# Side-chain changes in a minibinder against CheW

Target, chemotaxis protein CheW from Bacillaceae: MSEAVEQVTKHIVFKLDTEYYGIPVESVGSIERVQKITRVPNTKPYMKGVMNLRGIITPIIDLRKKFGLESIDFDDQTRILIVQLQDMTVGFIVDEANDVIDLGSSTIEPPPEAFNSTHVDYIKGVTKENNRLIVLLDLEKVLHEEEELASNQS

Starting binder, 63 residues: PSLEEYLDAFEERYKSRLNPNAMKLLKLILKEQLEDRVDEFDEFVEKDGEEWVKILQEVEKDQ

Binder helices 2 and 3 cover a hydrophobic CheW surface that includes Met47, Val50, Ile57, Pro59 and Met88, bordered by a loop carrying Pro41, Asn42 and Lys44. All structures and binding outcomes here are computational predictions, not measurements.

Each step alters the reference, meaning the best design so far, and only improvements are carried forward. Changed residues belong to the binder, and their contact partners to CheW.

## 1. Trp52→Gln

Trp52, in helix 3, lies along CheW Val40 to Thr43 and hydrogen-bonds to the Pro41 backbone. Predicted binding with Trp52→Gln worsens. No reliable pose emerges, probably because glutamine cannot replace the broad indole surface against this loop.

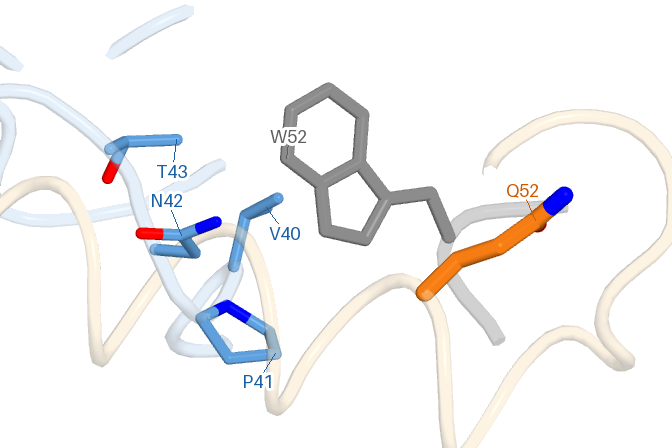
Trp52→Gln overlaid on the reference pose, with the old side chain gray, the new one orange and CheW Val40 to Thr43 blue. Here and below, any dashes link polar atoms that lie close in one sampled model; the text follows the consensus of the predictions, so the two can differ.

## 2. Glu35→Thr

Glu35, in a binder loop, has no stable partner. Judged against the reference, the Glu35→Thr variant's modelled hold is neither firmer nor looser. Threonine only grazes CheW Glu146, apparently too lightly to matter.

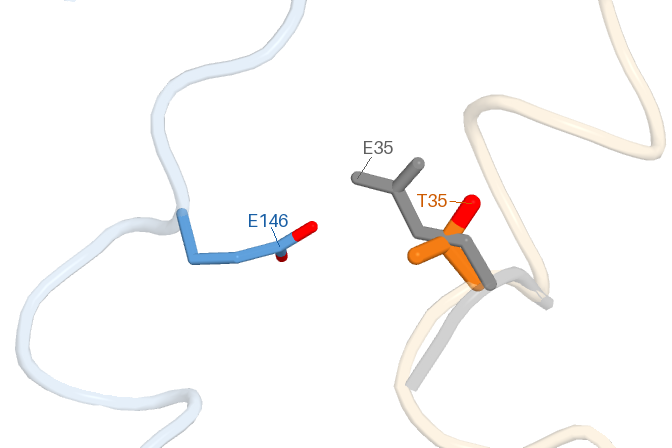
Glu35→Thr near CheW Glu146, with the reference overlaid on the new pose.

## 3. Glu32→Ile and Glu60→Met

Glu32, in helix 2, touches CheW Lys44 and hydrogen-bonds to Tyr46. Glu60, in helix 3, touches CheW Ile57 and bonds through its backbone to Asn52. Together the changes produce equivalent predicted binding. The Tyr46 bond disappears while the other contacts persist, suggesting that neither glutamate is essential.

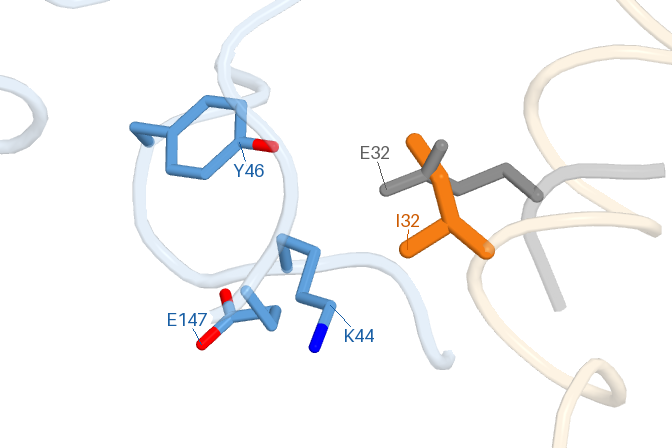
Glu32→Ile beside CheW Lys44, Tyr46 and Glu147.

## 4. Leu25→Arg and Ile55→Leu

Leu25, in helix 2, rests on CheW Val50 and Pro59, and Ile55, in helix 3, on CheW Pro41. Computed binding with this pair worsens. The binder cannot be placed with confidence. Burying a charge in a hydrophobic patch is a plausible cause, although neither change is tested alone.

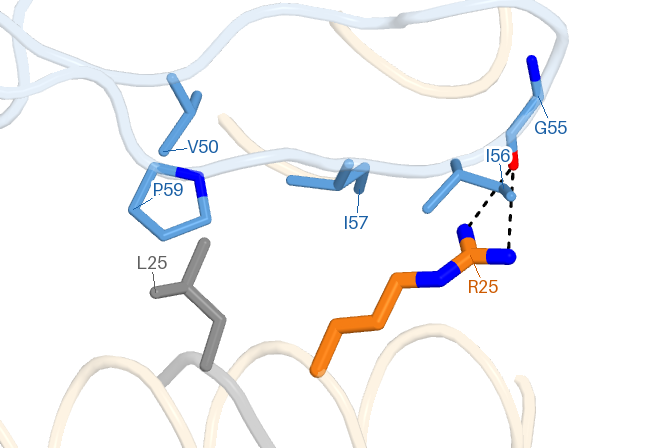
Leu25→Arg among CheW Val50, Ile57 and Pro59.

## 5. Gln33→Glu and Glu60→Asp

Gln33, in helix 2, brushes CheW Asn42 to Lys44, while Glu60 meets CheW Asn52 and Ile57. The variant's predicted hold matches that of the reference. Glu33 settles against CheW Thr43 and Lys44, bonding to the latter's backbone, and Asp60 preserves the earlier contacts. The closer approach brings no evident benefit.

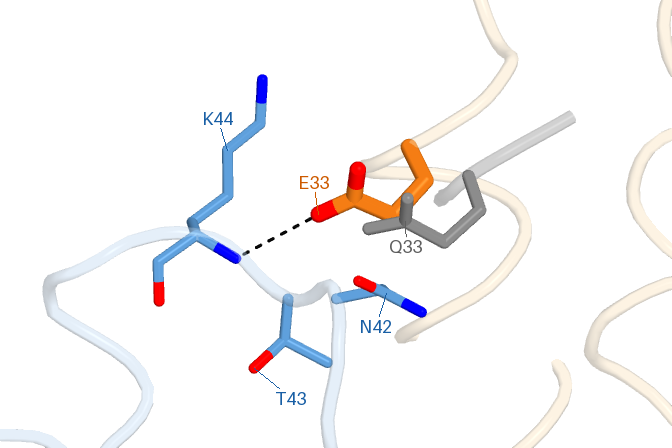
Gln33→Glu beside CheW Asn42, Thr43 and Lys44.

## 6. Ile55→Phe

Ile55 sits against CheW Pro41. Compared with the reference, Ile55→Phe produces looser predicted binding. The pose becomes uncertain, perhaps because the ring is too bulky for the space beside the target loop.

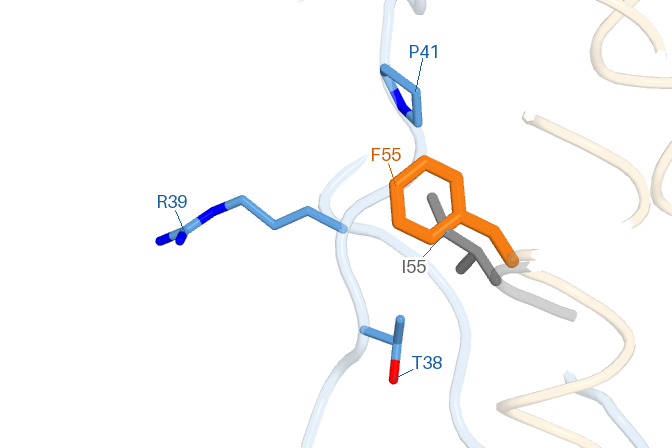
Ile55→Phe near CheW Thr38, Arg39 and Pro41.

## 7. Glu35→Leu

Glu35 again starts without a lasting contact. Modelled binding with Glu35→Leu holds. Leucine reaches CheW Glu146; elsewhere, binder Gln33 gains a hydrogen bond and binder Glu60 loses one. These shifts may offset each other.

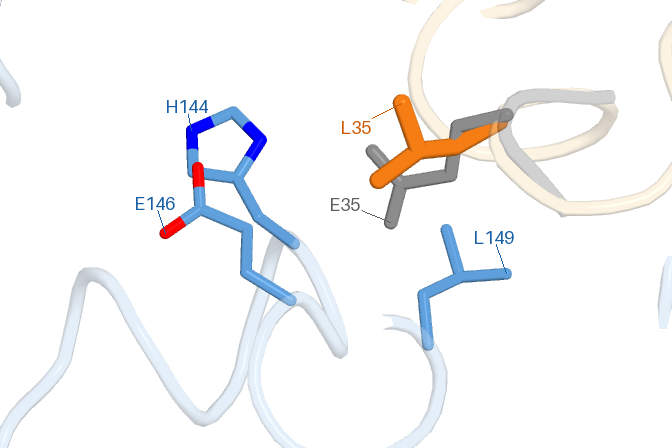
Glu35→Leu near CheW His144, Glu146 and Leu149, with the reference overlaid on the new pose.

## 8. Gln33→Ser and Asp36→Gln

Gln33 skims CheW Asn42 to Lys44, and Asp36, in the binder loop, just reaches CheW Ser154. Against the reference, the variant's computed hold is looser. No dependable pose results, and such faint original contacts do not explain the loss.

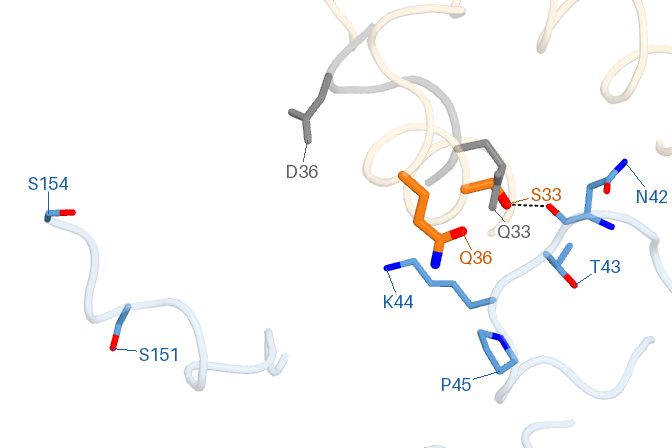
Gln33→Ser and Asp36→Gln with CheW Asn42 to Pro45, Ser151 and Ser154.

## 9. Asp62→Thr

Asp62, near the binder's C terminus, forms a salt bridge with CheW Lys36. Asp62→Thr gives equivalent predicted binding. Threonine gives up the bridge and only brushes CheW Asn52. Exposed ion pairs often contribute little, which may apply here.

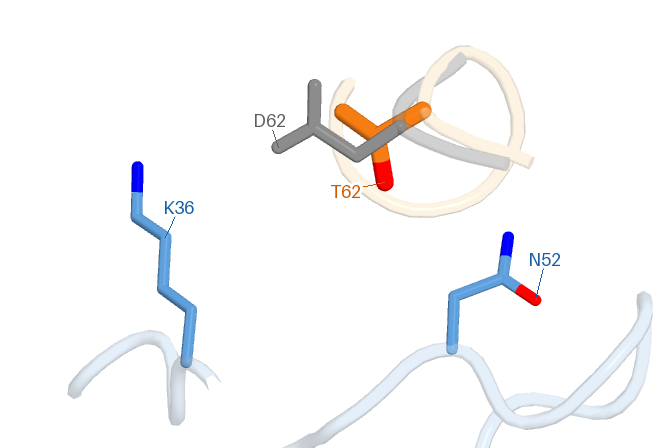
Asp62→Thr with CheW Lys36 and Asn52.

## 10. Leu28→Phe

Leu28, in helix 2, contacts CheW Met88. Predicted binding with Leu28→Phe improves, and the variant becomes the reference. The ring spans CheW Pro59, Met88, Val90 and Leu143, probably filling a hydrophobic hollow that leucine leaves partly empty. Nearby, binder Lys24, Leu25 and Glu32 also gain contacts, while helix 3 gives up some.

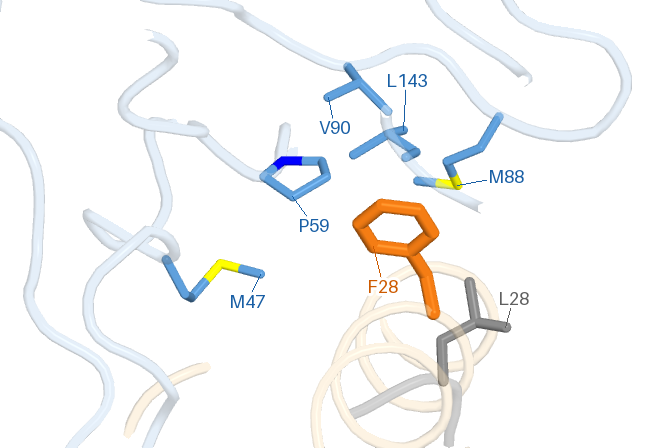
Leu28→Phe among CheW Met47, Pro59, Met88, Val90 and Leu143.

## 11. Gln33→Met, Asp36→Ala and Glu60→Pro

In this reference, Gln33 hydrogen-bonds to the CheW Lys44 backbone, Asp36 pairs with that lysine's charge, and Glu60 touches CheW Ile57. The variant's modelled hold is looser. Its placement is unreliable. Lost polar contacts or a proline distorting helix 3 could each be responsible.

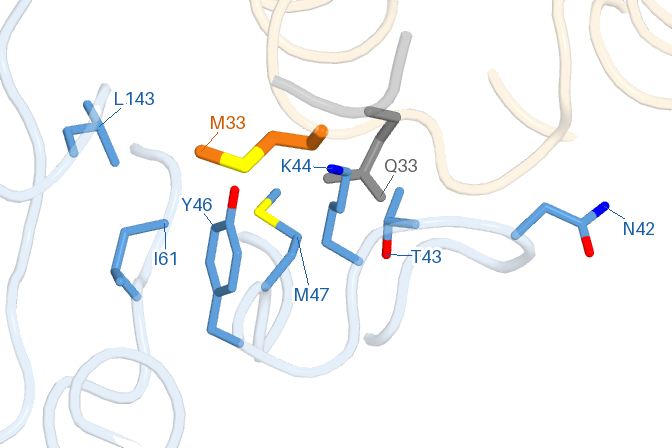
Gln33→Met near CheW Thr43, Lys44, Tyr46 and Met47.

## 12. Asp36→Arg

Asp36 forms a salt bridge with CheW Lys44. Compared with the reference, Asp36→Arg produces weaker computed binding. Arginine finds no steady partner, and binder Leu25 loses touch with CheW Thr58. Removing a favorable charge pair is the likely cost.

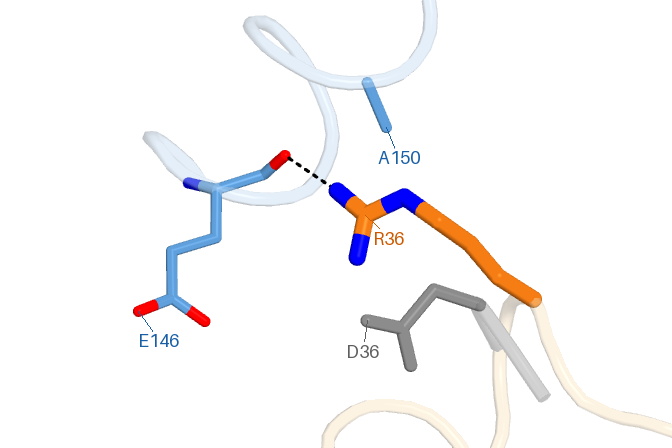
Asp36→Arg with CheW Glu146 and Ala150, the reference being overlaid on the new pose.

## 13. Leu25→Ala and Glu35→Lys

Leu25 now contacts CheW Val50, Ile57 to Pro59 and Met88, while Glu35 grazes CheW His144. Predicted binding with this pair improves greatly, and both changes are carried forward. Ala25 rests on CheW Ile57 and Pro59, and binder Asn21 gains contact with CheW Ile56. Lys35 meets CheW Glu146, though it also nears the like-charged Lys66. Alanine may let helix 2 seat better, and lysine may suit the target's acidic tail, but their contributions are not separated.

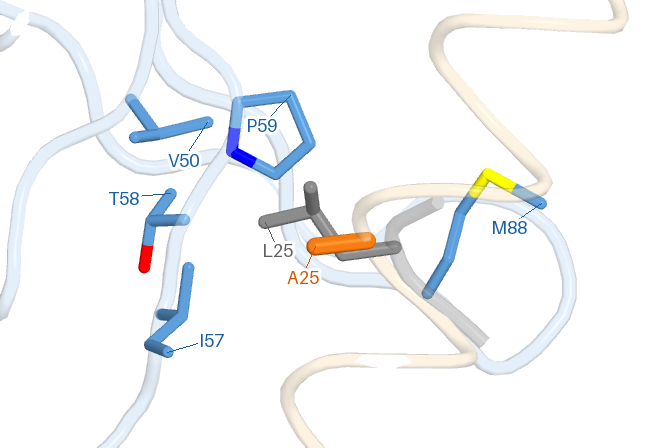
Leu25→Ala among CheW Val50, Ile57, Thr58, Pro59 and Met88.

## 14. Lys31→Tyr, Glu32→Ile and Asp62→Gln

Lys31, in helix 2, and Asp62 form salt bridges with CheW Glu147 and Lys36, respectively. Glu32 hydrogen-bonds to CheW Lys44 and Tyr46 and touches Met47. The variant's predicted hold is firmer, making it the new reference. Tyr31 lies against CheW His144 and hydrogen-bonds to it, Ile32 covers CheW Tyr46 and Met47, and the Gln62 backbone bonds to CheW Asn52. Binder Lys35 also gains a bond to the CheW Glu145 backbone. Earlier neutral results at positions 32 and 62 make tyrosine a plausible contributor, but no variant isolates it.

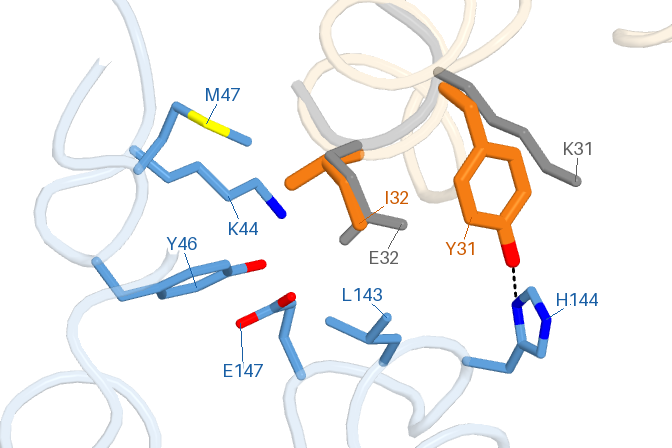
Glu32→Ile and Lys31→Tyr with CheW Tyr46, Met47, His144 and Glu147.

## 15. Ile32→Trp

Ile32 lies on CheW Tyr46 and Met47. Computed binding with Ile32→Trp worsens. Tryptophan instead contacts CheW Leu143 and His144, and binder Tyr31 and Lys35 lose their hydrogen bonds. The large ring appears to displace its tyrosine neighbor.

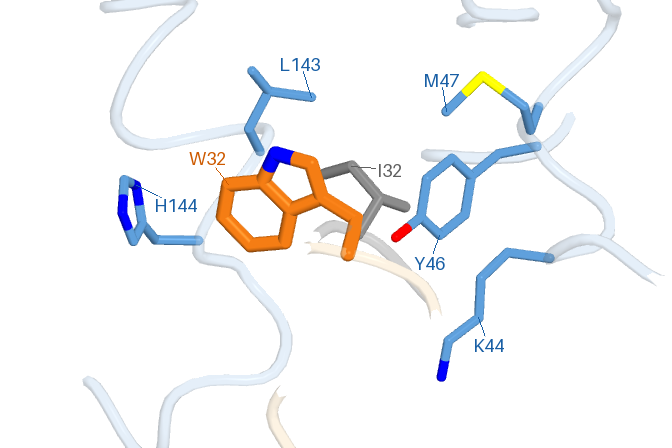
Ile32→Trp among CheW Tyr46, Met47, Leu143 and His144.

## 16. Lys24→Asn and Ala25→Leu

Lys24, in helix 2, hydrogen-bonds to the CheW Asp87 backbone, and Ala25 touches CheW Ile57 and Pro59. Judged against the reference, the variant's modelled hold is far looser. Asn24 loses the bond and merely skims CheW Met88, while Leu25 adds CheW Val50 and Thr58. Shorter reach at 24, crowding at 25, or both may outweigh the wider contact.

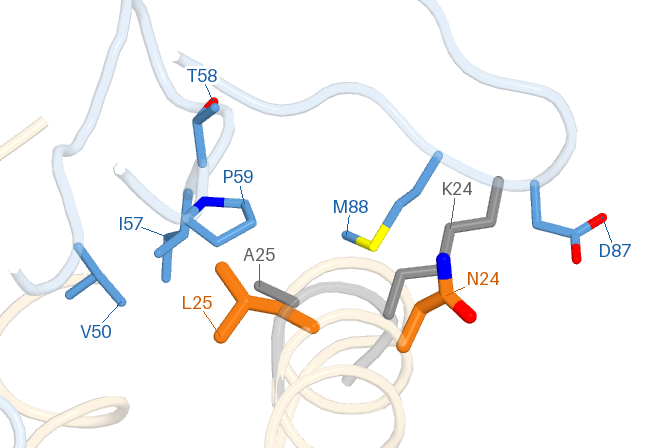
Ala25→Leu and Lys24→Asn with CheW Val50, Ile57, Pro59, Asp87 and Met88.

## 17. Asp48→Asn

Asp48, in helix 3, touches and hydrogen-bonds to CheW Asn42. Asp48→Asn produces tighter predicted binding and is kept. Its contacts are unchanged and do not explain the gain, though shedding a negative charge may help against an acidic target.

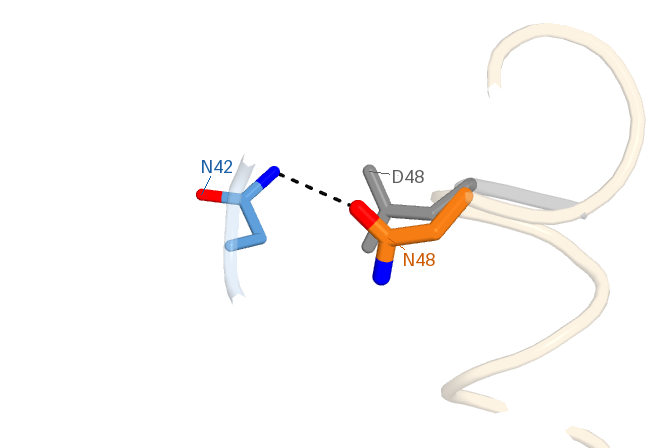
Asp48→Asn beside CheW Asn42.

## 18. Lys24→Arg, Lys35→Asn and Asp36→Ala

These residues hydrogen-bond to the CheW backbone at Asp87, Glu145 and Glu147, respectively. CheW Glu147 also forms a salt bridge with Lys35 and lies near the like-charged Asp36. Predicted binding with these changes worsens sharply. Arg24 only brushes CheW Asp87 and Met88, Asn35 rests on CheW Glu146, and Ala36 has no stable partner. The combined loss of polar anchors is the probable cause.

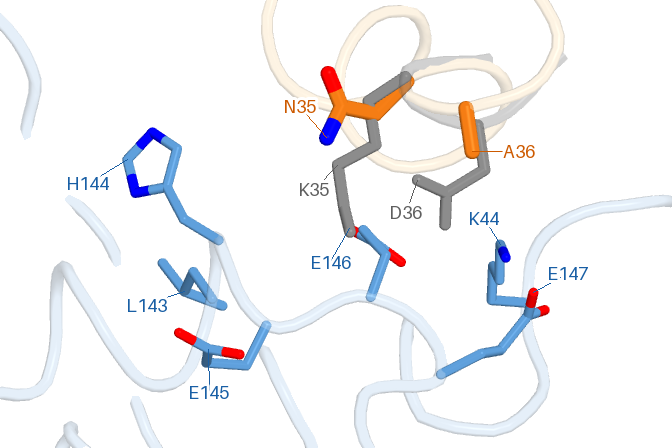
Lys35→Asn and Asp36→Ala with CheW Lys44 and Leu143 to Glu147.

## The best design and what CheW favors

The best design overall comes from step 17: PSLEEYLDAFEERYKSRLNPNAMKALKFILYIQLKDRVDEFDEFVEKNGEEWVKILQEVEKQQ

It carries Leu25→Ala, Leu28→Phe, Lys31→Tyr, Glu32→Ile, Glu35→Lys, Asp48→Asn and Asp62→Gln, and is predicted to bind far better than the start.

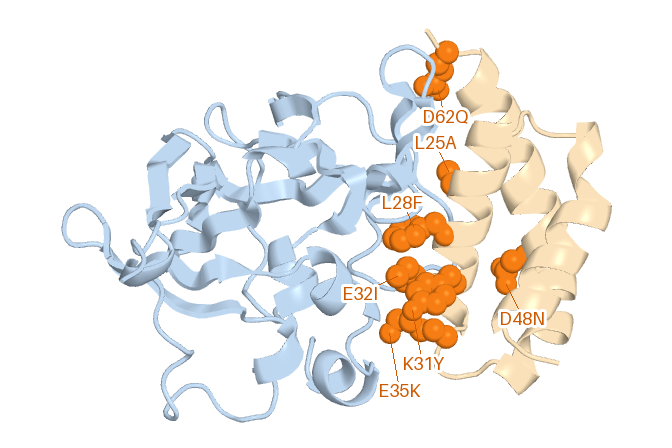
The final complex, with CheW pale blue, the binder pale orange and side chains that differ from the start as orange spheres.

On binder helix 2, the predictions favor nonpolar side chains sized to the surface: aromatic Phe28 in the hollow, probably a small residue at 25, and a medium one such as isoleucine at 32. On helix 3, they favor Trp52, Ile55 and neutral Asn48 along the CheW Val40 to Thr43 loop. Binder Asn21, Ile29, Leu56 and Val59 also line the interface but are untested.

At the rim, the favored design uses Lys24, Gln33, Lys35 and Asp36 to hydrogen-bond to the target backbone, and Tyr31 to engage CheW His144, although most of this evidence comes from combined changes. Binder positions 60 and 62 appear more tolerant.

The predictions argue against glutamine at 52, phenylalanine at 55, tryptophan at 32 and arginine at 36. Less directly, they also disfavor bulk or charge at 25, replacing Lys24, and proline at 60.